Side-chain requirements for a minibinder against ThiS

The site studied here, on the bacterial thiamine biosynthesis protein ThiS, mixes two kinds of chemistry. Valine, isoleucine and phenylalanine side chains lie close to glutamates, so a binder must cover a nonpolar surface while accommodating charges that are costly to strip of water. A script proposed substitutions in a helical minibinder of 86 residues, each step starting from the best design so far, called the parent sequence. All structures and outcomes were computed, with effects inferred by comparing predicted interfaces, and none was measured.

Target sequence: MHLMVNGQEKELAAGSTVADLVADCGFRPGSVVVERNEEIVSGEAWRDVQLATDDVIEIVQFMGGGC

Starting binder sequence: SSLSERLLMIVLDSIRNGTSISPEKLVKIVLRILKVIFPDAEKERRLIERISEAGKNVLSNPEAFERAFRELLRKYGDRIDRWLSQ

The two are predicted to dock like this:
């Protein structure tokens, strides 16, 4: 399936969850906030939220290696 | 730097350095996060309204956004930190 992640097209296996996307992008789970289709997805829900074709995802990293 | 201060810095760094997510969009995301953390917003309403209004002009006056956000951090930063750490 095809979706938008941070303004870039990305392809994932059908049935992928938000948790799968975060892992695929290489982010640490506690270091990012995820917005799906203009709604915040809490870390508790990542494994339960399935992605769909044409979803618009913003992943914001708030924990980084420094300035 | 606390986790909640890092949330502010994401917006300010986007203005300075340019990121794939624009400063205006980051402000919207931050405001949505604040709504999740403070769903009642009775006690926090004035501060959150100040942040929202300052966010409309974040490119032209980032200092007003920072001042409003830091007041929220001063009063409620521990609550924001707890939410971000989950």
């Amino acid at each position: 399936m095809h979706l938008m992640v941070n303004g870039q097209e990305k392809e994932l296996a059908a049935g992928s969850t938000v948790a799968d996307l975060v892992a695929d992008c290489g982010f640490r789970p506690g270091s990012v906030v995820v917005e799906r289709n203009e709604e915040i997805v809490s870390g508790e829900a990542w494994r339960d939220v399935q992605l769909a074709t044409d979803d618009v995802i913003e992943i914001v990293q708030f924990m980084g290696g420094g300035c | 730097s606390s986790l909640s201060e890092r949330l502010l810095m994401i917006v300010l760094d986007s203005i300075r350095n340019g990121t794939s997510i624009s400063p205006e969009k980051l402000v919207k995301i931050v405001l949505r996060i604040l709504k999740v953390i403070f769903p009642d917003a009775e006690k926090e309403r004035r501060l959150i309204e100040r942040i929202s209004e300052a966010g409309k002009n974040v490119l032209s006056n980032p200092e007003a956004f920072e001042r409003a956000f830091r007041e929220l951090l001063r009063k409620y930063g521990d609550r924001i930190d707890r939410w971000l750490s989950q």

Step 1. S20A and L84G were made together. Binder loop residue S20 had grazed target N6, and L84, in helix 4, had rested on target F62. Predicted binding went down, and the pair was discarded. The variant could not be placed reliably on the target. Lost cover for the F62 ring was a plausible cause, although the substitutions were not separated.

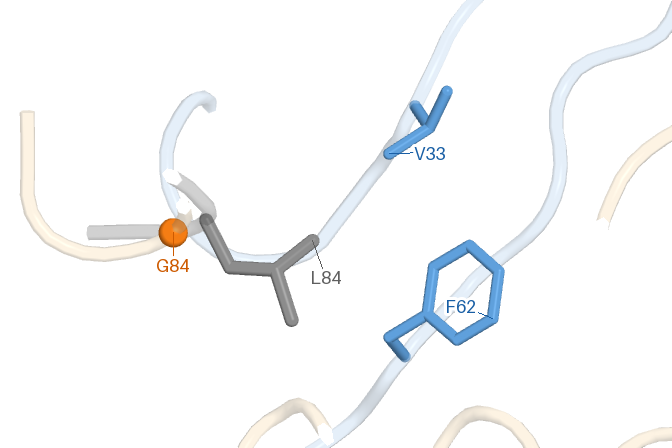
L84G near target V33 and F62, with the old side chain gray, the new one orange and target residues blue. The close-ups each come from a single predicted structure, whose polar contacts are dashed; the description keeps to bonds found in a majority of the models.

Step 2. R6Q replaced a helix 1 arginine that lay against target F62. The variant's modelled grip was about as tight as before, and the parent sequence stayed. Q6 still met F62 and hydrogen-bonded to the backbone of target M63, while binder L3 lost contact with M63. A positive charge here seemed dispensable.

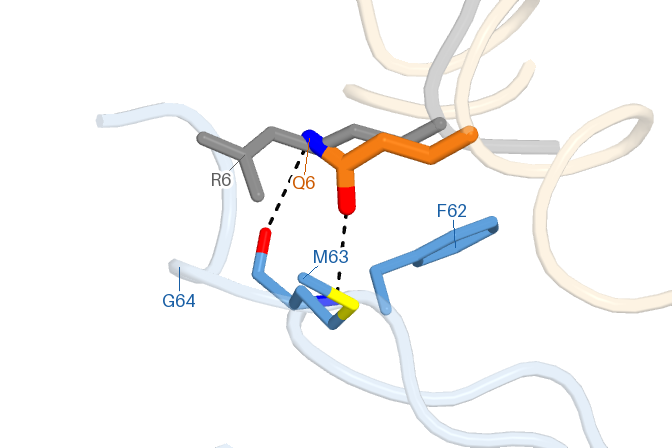
R6Q beside target F62, M63 and G64.

Step 3. A41S altered a binder loop residue with no consistent target contact. Against the parent sequence, it was predicted to leave binding essentially unchanged, and it was not adopted. The serine also stayed clear of the target, presumably leaving its hydroxyl to solvent.

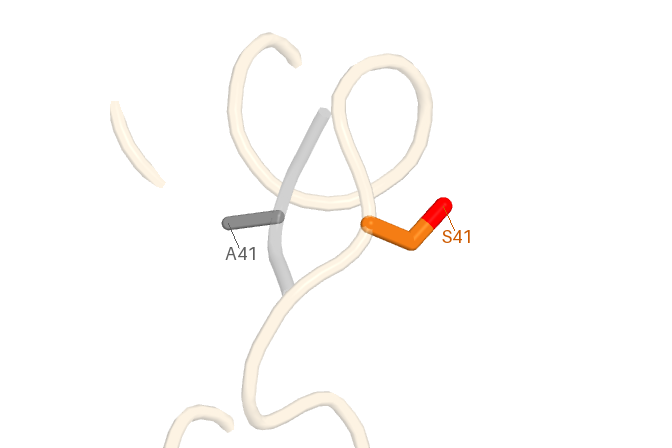
A41S, with no target residue near enough to draw.

Step 4. L84E put a carboxylate in place of the leucine touching target F62. It greatly hurt predicted binding and was rejected. No dependable binding arrangement emerged. Together with step 1, this suggested that the aromatic ring needed a nonpolar partner at binder position 84.

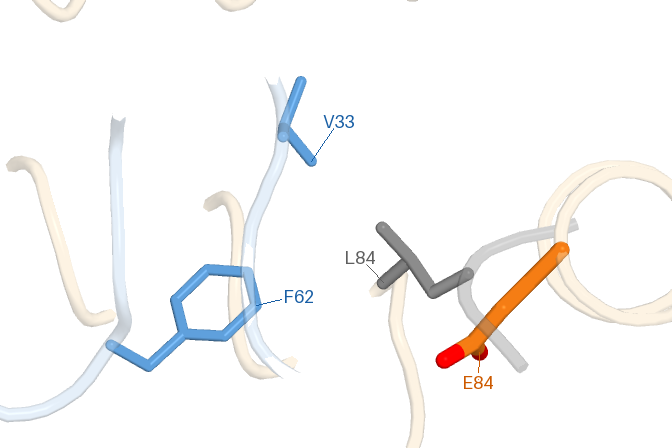
L84E near target V33 and F62.

Step 5. L26K exchanged a helix 2 leucine that contacted target V60. The computed verdict was an impaired binder, and leucine was retained. The modelled complex became uncertain, probably because a valine surface offers nothing to compensate a buried lysine charge.

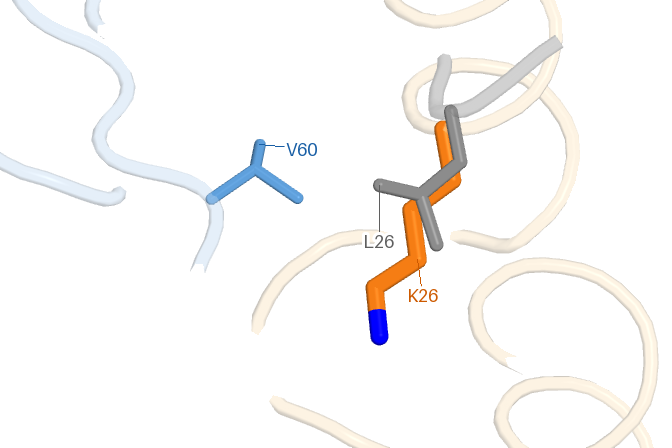
L26K beside target V60.

Step 6. R32I removed a helix 2 arginine that lay along target E35, E38 and I40, forming a salt bridge with E35 and a hydrogen bond to the E38 backbone. The variant ranked far below the parent sequence in predicted binding and was dropped. Its position on the target was unresolved. Isoleucine can supply neither polar interaction, which likely explained the loss.

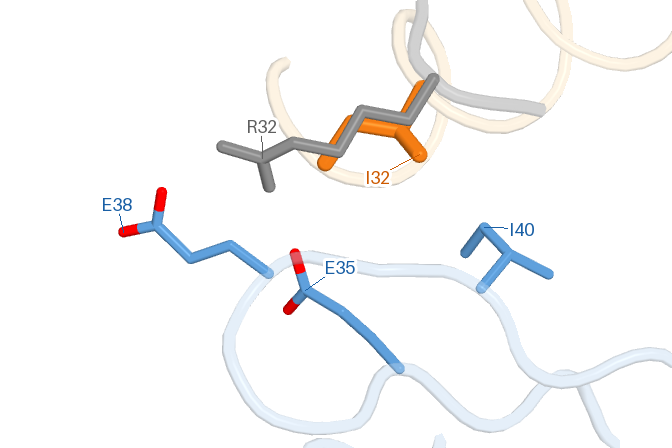
R32I among target E35, E38 and I40.

Step 7. I29V and W83M both made nonpolar side chains smaller. Binder I29 had touched target E35, E58 and V60, and binder W83 had covered target I40. Predicted binding fell sharply, so neither was kept. No trustworthy complex was obtained. Reduced coverage may have been responsible, but neither substitution could be blamed individually.

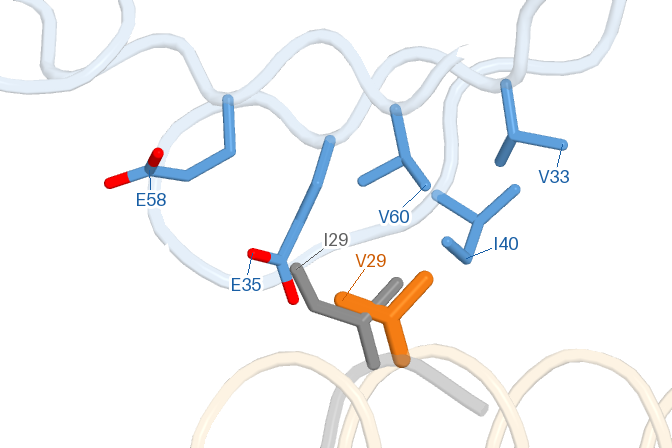
I29V amid target V33, E35, I40, E58 and V60.

Step 8. V36F enlarged a helix 2 residue that sat against target I40. The computed grip was looser than before, and valine stayed. F36 met target S42 instead of I40, suggesting that the ring was too bulky for the valine's place.

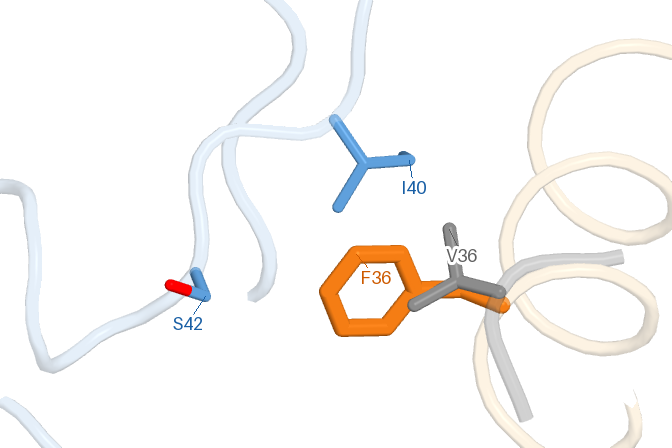
V36F near target I40 and S42.

Step 9. R6V put a short, branched side chain in place of the arginine beside target F62. Against the parent sequence, it was predicted to give a poorer binder and was set aside. V6 still touched F62, so the contacts did not explain the decline. Given glutamine's tolerance, length or a polar tip may have mattered.

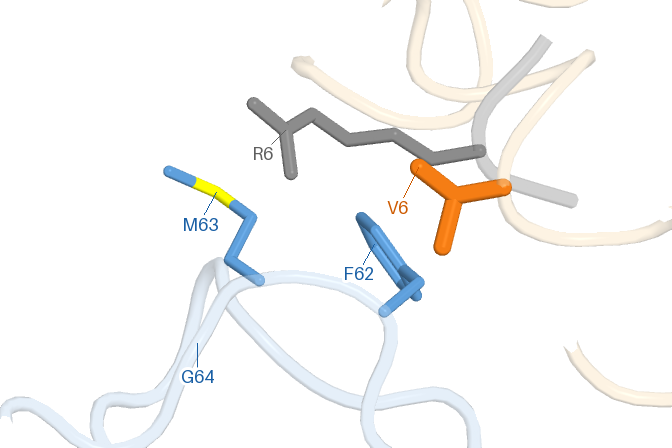
R6V beside target F62, M63 and G64.

Step 10. I10V removed a methyl group from a helix 1 residue touching target V60 and F62. It helped predicted binding, and the variant became the parent sequence. V10 kept F62 but no longer reached V60. The smaller side chain may have let the helix settle more comfortably against the ring.

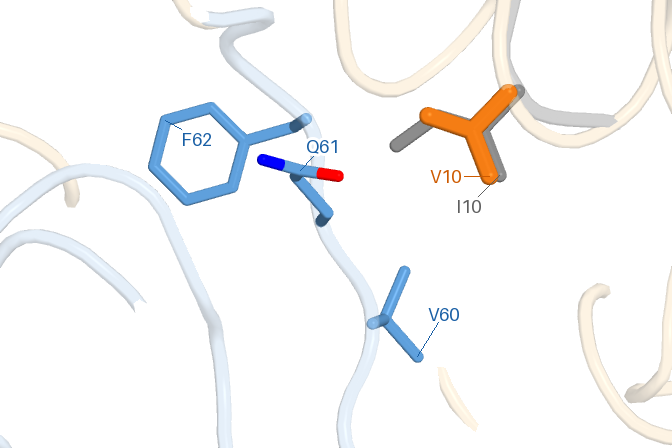
I10V beside target V60, Q61 and F62.

Step 11. R32Y and V36S replaced the arginine paired with target E35 and the valine adjoining target I40. The computed verdict was a severely impaired binder, and both were rejected. The variant found no well-defined placement. As in step 6, losing the arginine's charge could have sufficed, although serine also reduced the nonpolar surface available to I40.

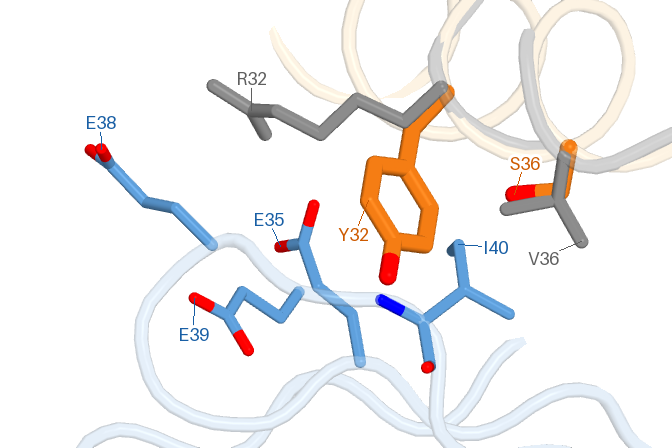
R32Y and V36S, overlaid on the earlier design's pose, near target E35, E38, E39 and I40.

Step 12. K25A truncated a helix 2 lysine that lay against target E58 and formed a salt bridge with it. The variant ranked below the parent sequence as a predicted binder and was not kept. A25 made no lasting target contact, evidently lacking both the reach and the charge to engage the glutamate.

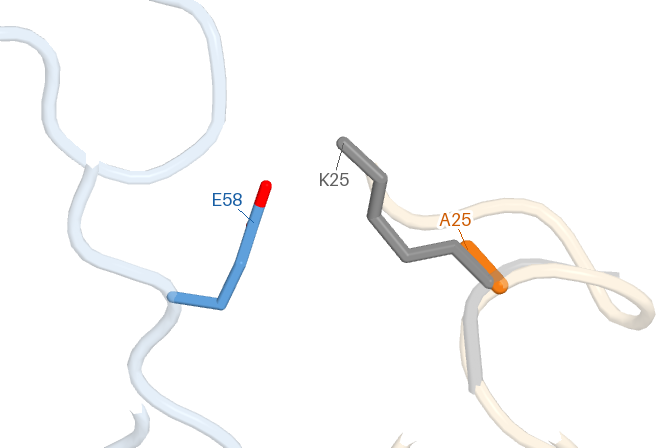
K25A opposite target E58.

Step 13. I33T introduced a smaller, more polar residue where helix 2 pressed on target V33 and I40. Predicted binding went up, and the substitution was carried forward. T33 only brushed those residues. Elsewhere, binder L7 gained contact with target F62, and binder R32 lay less closely along target E35. The reduced bulk may have allowed the helices to reseat.

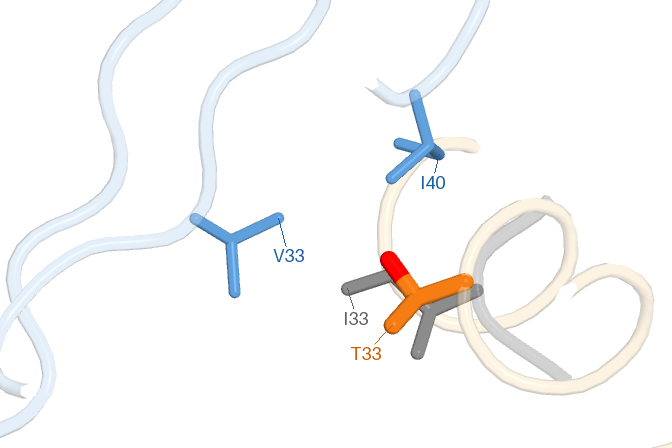
I33T facing target V33 and I40.

Step 14. R6E and I21L were combined. Binder R6 now touched target F62 and M63, and loop residue I21 rested on target N6. The modelled grip was looser than before, and the parent sequence stood. E6 kept only F62, binder L3 lost M63, and L21 merely skimmed target N6, E58, I59 and V60. Added negative charge near an acidic site or a poorer loop fit could each have contributed.

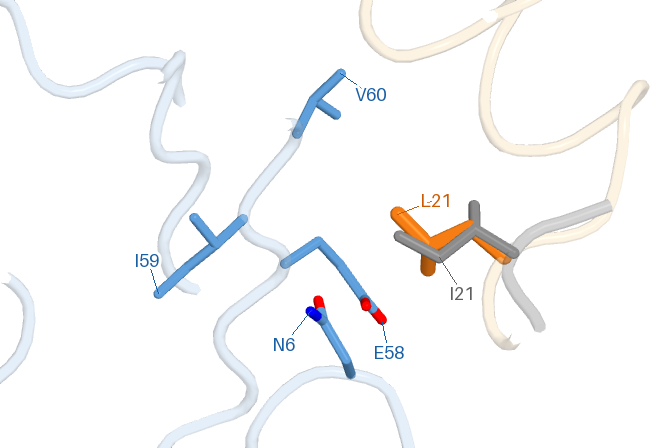
I21L near target N6, E58, I59 and V60.

Step 15. L3P and T19G were introduced together. Binder L3, at the start of helix 1, had touched target F62 and M63, whereas loop residue T19 had no regular target contact. Against the parent sequence, the pair was predicted to give a far better binder, and both were adopted. P3 retained only F62 and G19 remained off the target, so contacts did not account for the gain. Proline suits a helix's first turn and glycine eases tight loops, making a backbone effect from either conceivable.

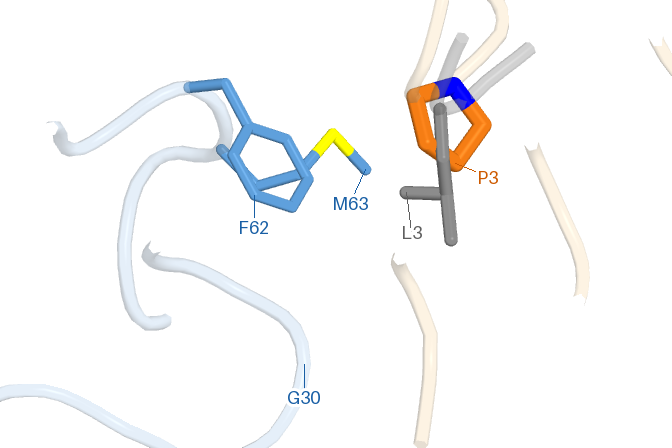
L3P near target G30, F62 and M63.

Step 16. T33I restored isoleucine where the binder's threonine had lightly touched target V33 and I40. It hurt predicted binding, and threonine was retained. Closer contact with both residues returned, as did that between binder R32 and target E35. This mirrored step 13, suggesting that a fuller fit here came at a cost to the interface as a whole.

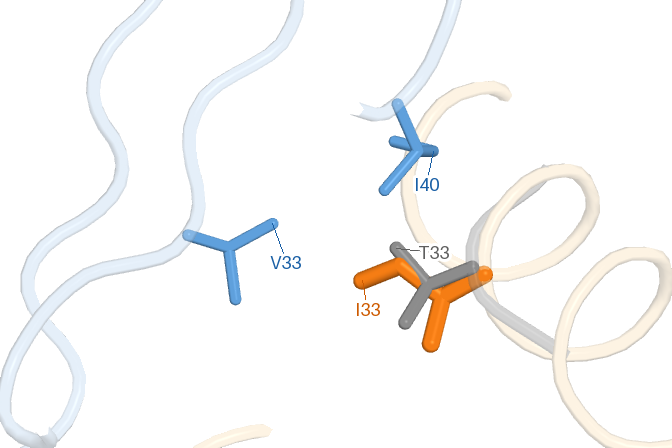
T33I facing target V33 and I40.

Step 17. T33I was paired with Q86L. Binder T33 had grazed target V33 and I40, and the terminal Q86 had made a backbone-to-backbone hydrogen bond with target G30. The computed verdict was an impaired binder, and neither substitution was kept. I33 again pressed on V33 and I40, while L86 exchanged the hydrogen bond for contact with target E44. Since T33I alone had been unfavorable, the effect of Q86L remained unclear.

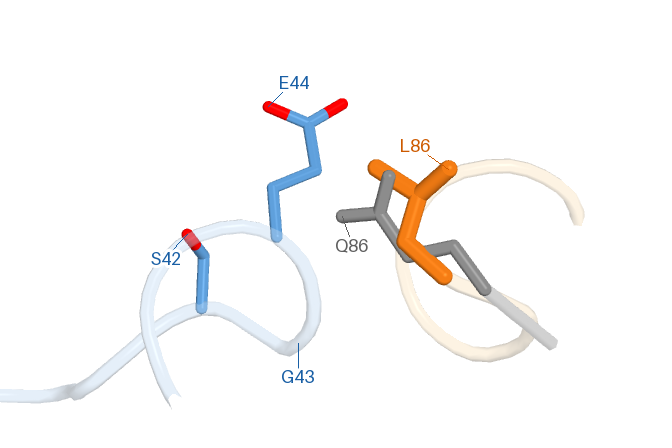
Q86L near target S42, G43 and E44.

The best design overall came from step 15 and carried L3P, I10V, T19G and I33T. Its interface was modelled with confidence, and its predicted binding was far better than that of the starting design.

Final binder sequence: SSPSERLLMVVLDSIRNGGSISPEKLVKIVLRTLKVIFPDAEKERRLIERISEAGKNVLSNPEAFERAFRELLRKYGDRIDRWLSQ

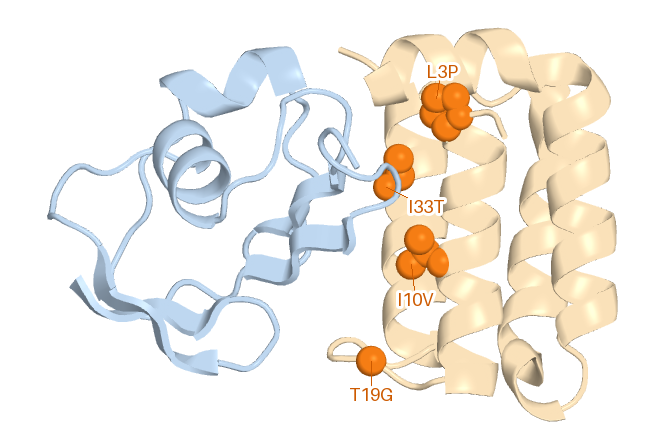
The final complex, with the target pale blue, the binder pale orange and side chains that differ from the start as orange spheres.

The predictions favored nonpolar cover for the target's hydrophobic residues, with basic side chains meeting its glutamates. Target F62 was surrounded by binder P3, R6, L7, V10 and L84, target V60 was covered by binder L26 and I29, and target I40 by binder R32, V36 and W83. Binder K25 and R32 engaged target E35, E38 and E58, both forming salt bridges with E35 in the final model. On the binder, the preferred choices were leucine at 26 and 84, lysine at 25, arginine at 32, arginine or glutamine at 6, and the modest bulk of valine at 10 and 36 and threonine at 33. P3 and G19 were supported only as a pair. The predictions argued against placing charges at 26 or 84, removing the basic residues at 25 or 32, shrinking 29 and 83 together, and enlarging 33 or 36.